Interviewer: The target is the UPF0237 protein GCWU000321_00289 from Veillonellaceae: MKKIVVTVIGADSVGIVAGVTKELALQNINILDISQTILDGIFDMILICDMEKAKGTLKDVQDALGMLGKELGVDVRVQLADIFYAMHRI

The starting design is an 89-residue minibinder: SLEEIEEDFERQLRELEEKTKSFGGKFDRLLEEIRRKIEKFKRYKKEGRSAEEIAEVNDKTNLAIYRVQRMLKVPEARRKREEKEKKHQ

How does it sit on the target?

Designer: Its third helix lies across the target's strands and reaches target F84 and Y85. Helix 2 meets target L39 and D40, while helix 1 touches the target's last residue, I90. All the structures and binding outcomes here are computed predictions, not measurements.

Interviewer: Is the replacement E76N predicted to hurt or help binding?

Designer: Neither. Binder position 76, in helix 3, has no lasting contact with the target as glutamate or asparagine, so its charge seems to matter little. The starting design remains the current lead.

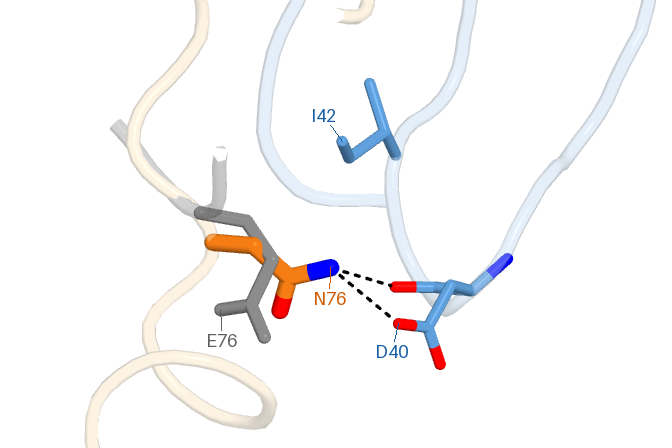
E76N near target D40 and I42, with the old side chain gray, the new one orange and target residues blue. Only one of the repeated predictions is pictured each time, with dashes for its possible hydrogen bonds; the discussion ignores those that don't recur across predictions.

Interviewer: Would the F27I mutant be expected to outcompete the current lead?

Designer: No, it would plausibly lose. Binder F27, in helix 2, rests against target L39, and with isoleucine the binder has no reliable modelled placement. The shorter, branched side chain may fail to cover that leucine as a ring does.

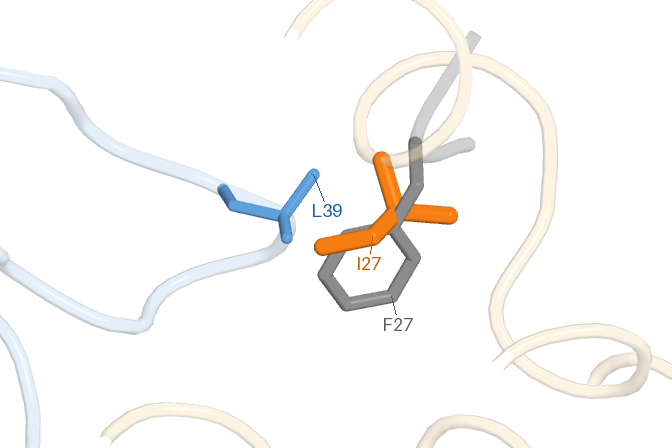
F27I with target L39.

Interviewer: Does R70Q give the target a stronger predicted partner?

Designer: No, a weaker one. From helix 3, binder R70 hydrogen-bonds to target T7 and the V8 backbone, lies against T7 and I9, and forms a salt bridge with D44. The mutant's pose is uncertain, but glutamine probably lacks the reach and charge to maintain that network.

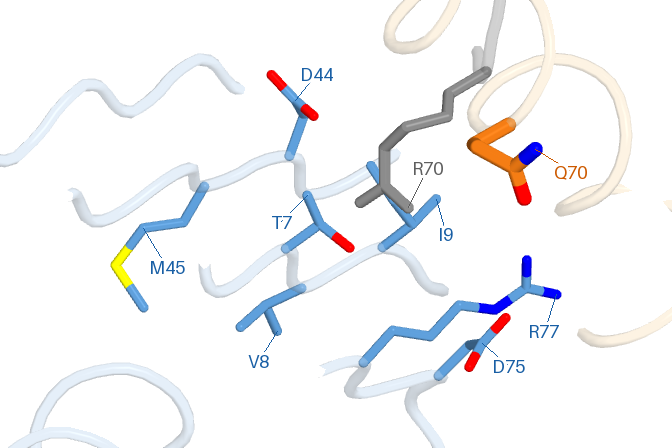
R70Q with target residues including T7, V8, I9 and D44.

Interviewer: True or false: with K26Y, the binder is predicted to bind less well than the current lead.

Designer: True. Binder K26, in helix 2, makes a salt bridge with D40 in a target loop. Tyrosine cannot supply the positive charge, which may explain the loss, though no dependable pose shows where its ring goes.

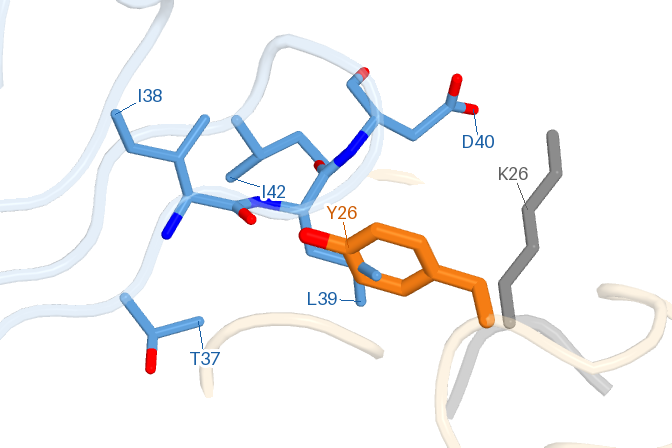
K26Y laid onto the earlier design's pose, with target T37, I38, L39, D40 and I42.

Interviewer: Does R67I hurt or help predicted binding?

Designer: It hurts. Binder R67, in helix 3, hydrogen-bonds to the side chain and backbone of target S35, touches T37 and pairs with the charge of D44. An isoleucine side chain can make none of those polar bonds, a likely cause, although the mutant's own contacts are unresolved.

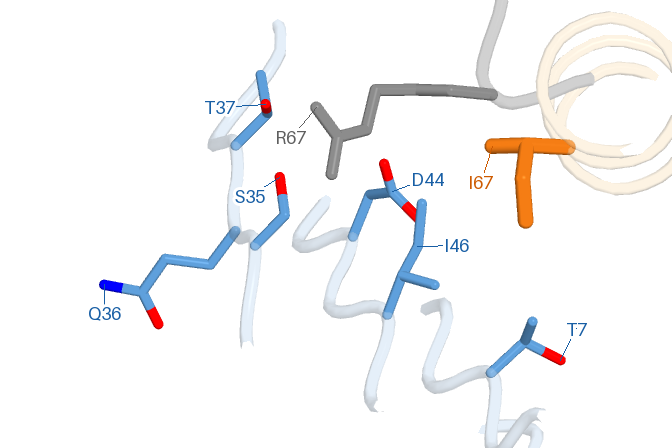
R67I with target residues including S35, T37 and D44.

Interviewer: Would R67F, at the same position, be expected to outcompete the current lead?

Designer: No, it is predicted to lose, and again the binder cannot be placed with confidence. Neither a branched nor an aromatic hydrophobic residue stands in for arginine, suggesting that target S35 and D44 need a polar, positively charged partner.

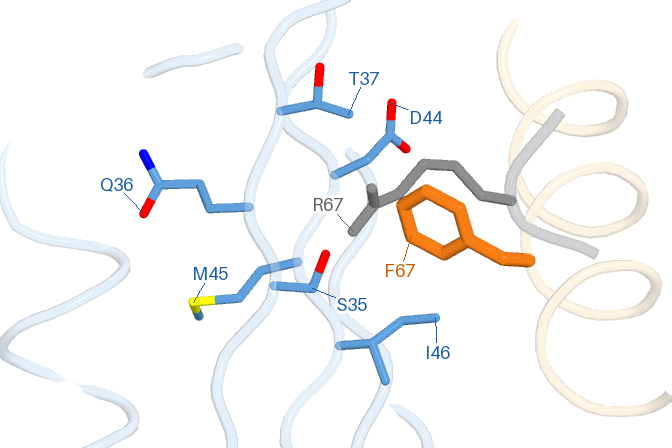
R67F with target residues including S35, T37, D44 and I46.

Interviewer: Can you tell me whether R70F makes a stronger partner in the predictions?

Designer: No, a weaker one, with no trustworthy pose. Phenylalanine offers bulk but cannot replace arginine's bonds to target T7, V8 and D44. Since glutamine also falls short, I infer that this site favors length, charge and hydrogen bonding together.

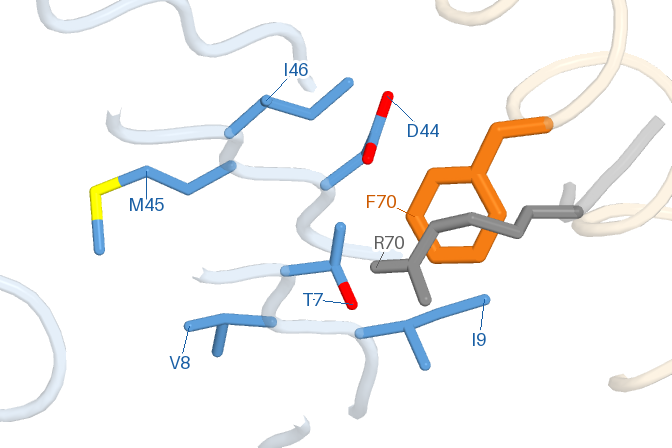
R70F with target residues including T7, V8, I9 and D44.

Interviewer: True or false: Y66W lowers predicted binding relative to the current lead.

Designer: False; it is expected to bind about as well. Binder Y66, in helix 3, lies against target F84 and H88. Tryptophan keeps both and adds T7 and I46, while binder K26 picks up target L39. The added contacts bring no clear benefit, so tyrosine stays.

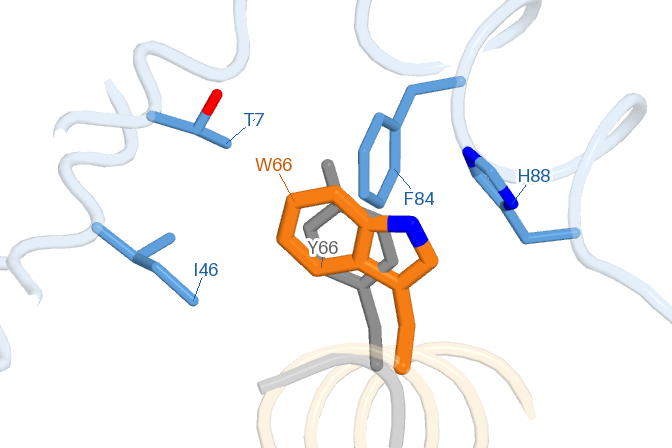
Y66W with target T7, I46, F84 and H88.

Interviewer: Say whether D59S hurts or helps modelled binding.

Designer: Neither. Binder D59, in helix 3, touches target Y85. The mutant adopts a different pose, in which serine hydrogen-bonds to target D44 and touches I46. That arrangement appears no more favorable, and the starting design is still the current lead.

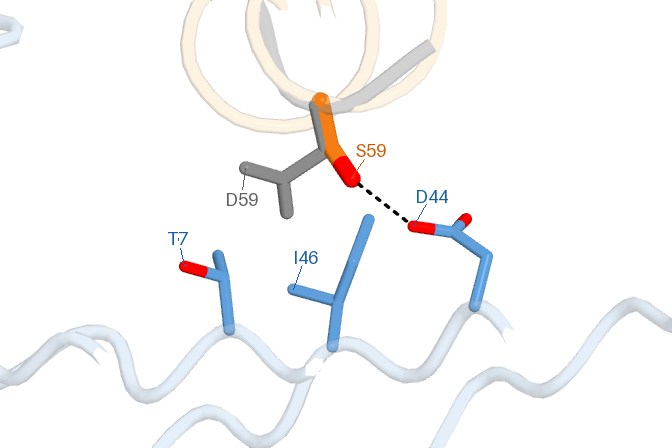
D59S with target T7, D44 and I46, the old binder laid onto the new pose.

Interviewer: Would the F27Y mutant be expected to beat the current lead to the target?

Designer: Plausibly not; they look evenly matched. Tyrosine rests on target L39 as phenylalanine does. Set beside the isoleucine result, this suggests that the aromatic ring matters and the hydroxyl adds little. The binder keeps F27.

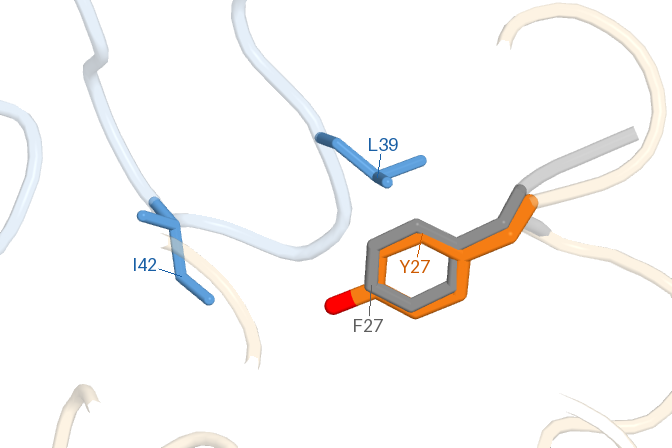
F27Y with target L39 and I42.

Interviewer: Does E76H give the target a stronger predicted partner?

Designer: No, an equivalent one. Histidine, like glutamate, finds no consistent contact with the target. Binder R70 stops packing against target T7, at no apparent cost, and the replacement is not kept.

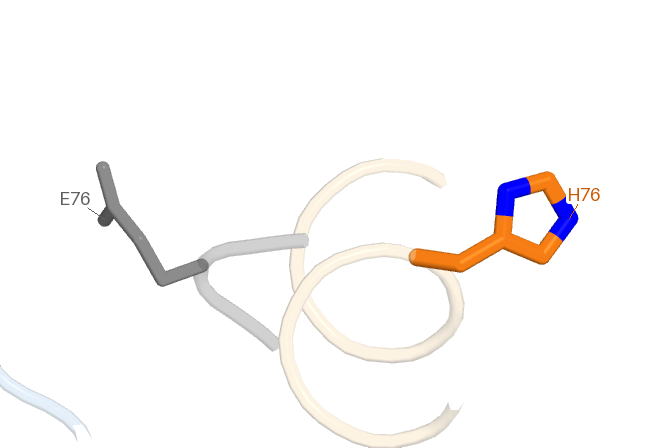
E76H, the old binder laid onto the new pose, with no target residue close enough to draw.

Interviewer: True or false: with D59L, predicted binding falls below that of the current lead.

Designer: False; it is predicted to bind far better. Where aspartate touches only target Y85, leucine nestles among I48, A81, F84 and Y85. Binder K60 also gains target I48, and binder L63 gains V5 and I48, although binder V74 loses target I9.

This patch is largely hydrophobic, so leucine probably fills it without the cost of burying a charge. Serine also removes the charge yet brings no gain, which points to the added nonpolar bulk. The D59L mutant becomes the current lead.

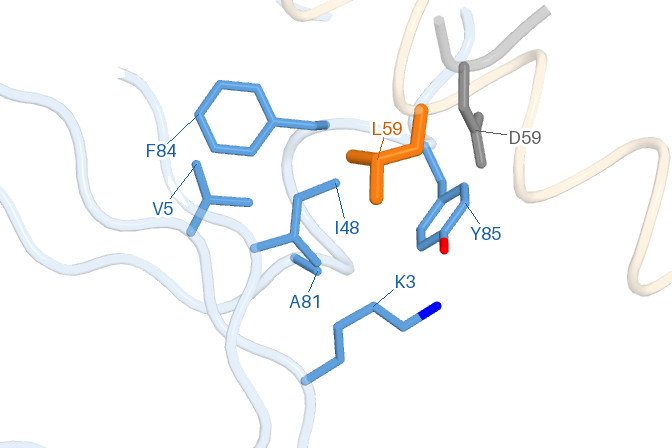
D59L with target residues including I48, A81, F84 and Y85.

Interviewer: On that background, does L63W hurt or help predicted binding?

Designer: It hurts a great deal. Binder L63, in helix 3, fits against target V5, I46, I48 and F84. Tryptophan keeps V5 and I46 and reaches T7, but gives up I48 and F84. Binder L59 also loses target I48, and binder R70 loses its hydrogen bond to target T7. The large ring seems to crowd the site and disturb its neighbors, so L63 stays.

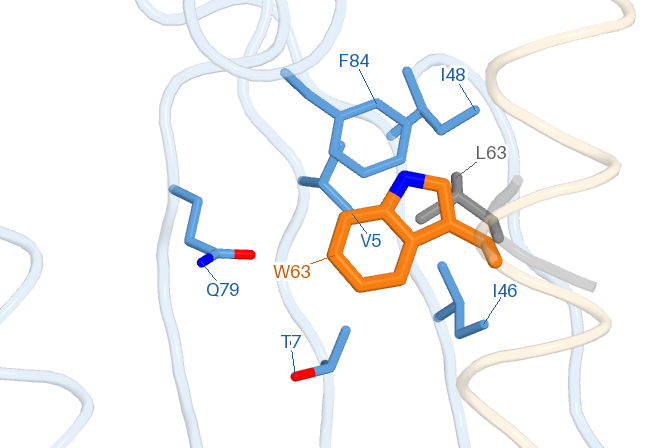
L63W with target V5, T7, I46, I48, Q79 and F84.

Interviewer: Would adding Q12M be expected to let the binder outcompete the current lead?

Designer: Probably not; the two look level. In the current lead, binder Q12 in helix 1 has no persistent target contact. Methionine reaches target H88 and binder V74 regains target I9, but binder L59 loses target F84. These shifts may offset one another, and the replacement is left out.

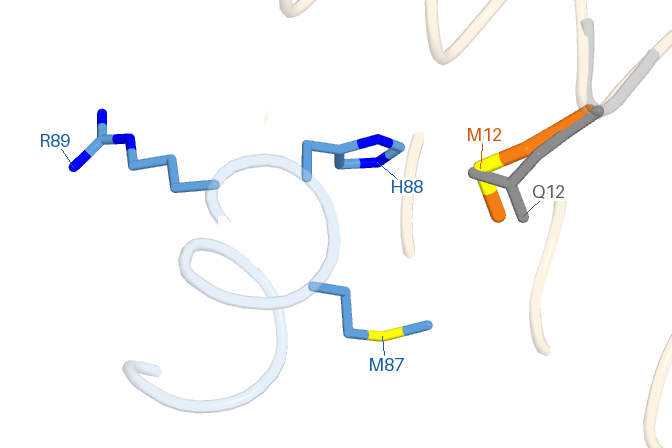
Q12M with target M87, H88 and R89.

Interviewer: Does D8Y make a stronger predicted partner than the current lead?

Designer: Yes, a stronger one. Binder D8, in helix 1, makes no stable contact in that design, whereas tyrosine lies against target A86 and M87. Binder F9 now touches A86 too, and binder N58 hydrogen-bonds to its backbone, while binder M71 loses target D44. The ring plausibly gives the target's tail a broader surface to settle on. D59L+D8Y is now the current lead.

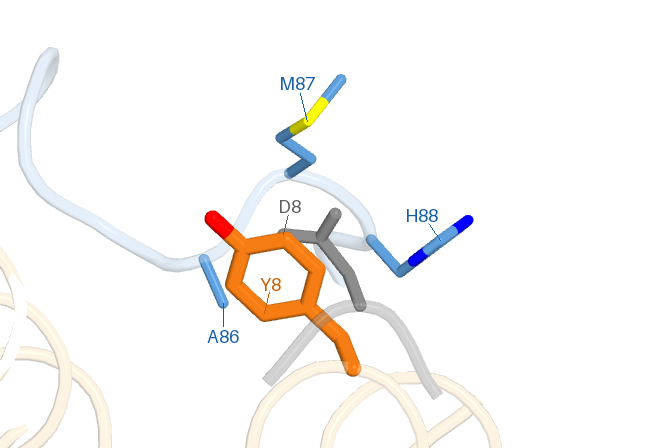
D8Y with target A86, M87 and H88.

Interviewer: True or false: with N62M, the binder is no longer expected to bind as well as the current lead.

Designer: False; predicted binding is about the same. Binder N62, in helix 3, hydrogen-bonds to the backbone of target F84 and touches F84 and A86. Methionine exchanges that bond for added contact with Y85 and R89. Binder I5 gains target A86, while binder L59 loses target F84. It looks like an even trade, and N62 stays.

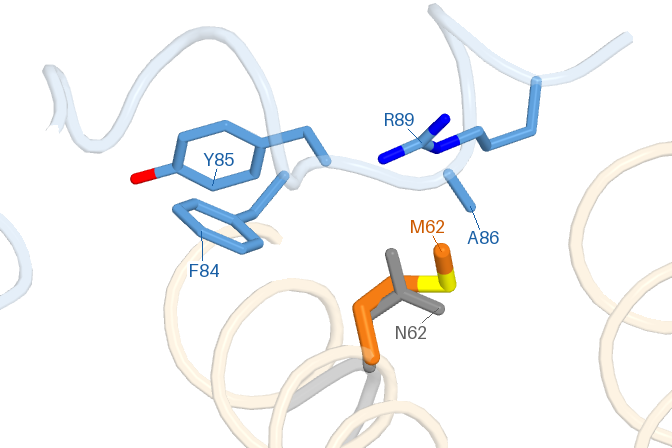
N62M with target F84, Y85, A86 and R89.

Interviewer: Which design comes out best overall?

Designer: D59L+D8Y, which has a confidently modelled interface and is predicted to bind far better than the start. Its sequence is: SLEEIEEYFERQLRELEEKTKSFGGKFDRLLEEIRRKIEKFKRYKKEGRSAEEIAEVNLKTNLAIYRVQRMLKVPEARRKREEKEKKHQ

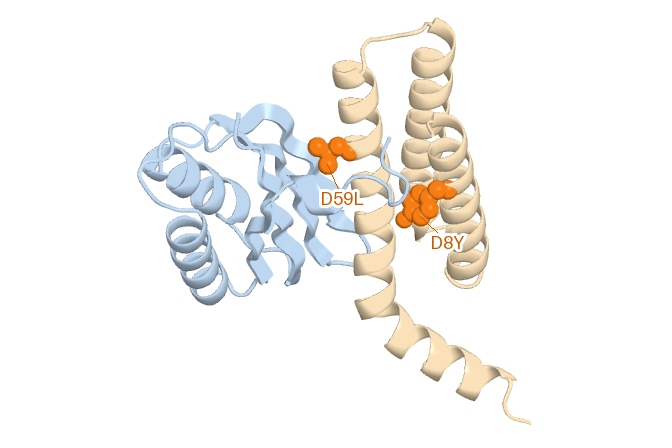
The whole final complex, with the target pale blue, the binder pale orange and the side chains changed by D59L+D8Y as orange spheres.

Interviewer: What does this target want from a binder?

Designer: The predictions favor a helix 3 with a hydrophobic stretch followed by a charged one. Leucines at binder positions 59 and 63 together cover target V5, I46, I48, F84 and Y85. Further along, binder R67 bonds to target S35 and D44, and binder R70 to target T7.

On the flanks, they favor lysine at binder position 26 for target D40, an aromatic ring at 27 for target L39, and tyrosine at 8 for target A86 and M87. The replacements at binder positions 12, 62, 66 and 76 make little difference, even where they add contacts.

The predictions argue against leaving a small polar or acidic residue at binder position 59, putting tryptophan at 63, losing the ring at 27, or trading K26, R67 or R70 for an uncharged side chain.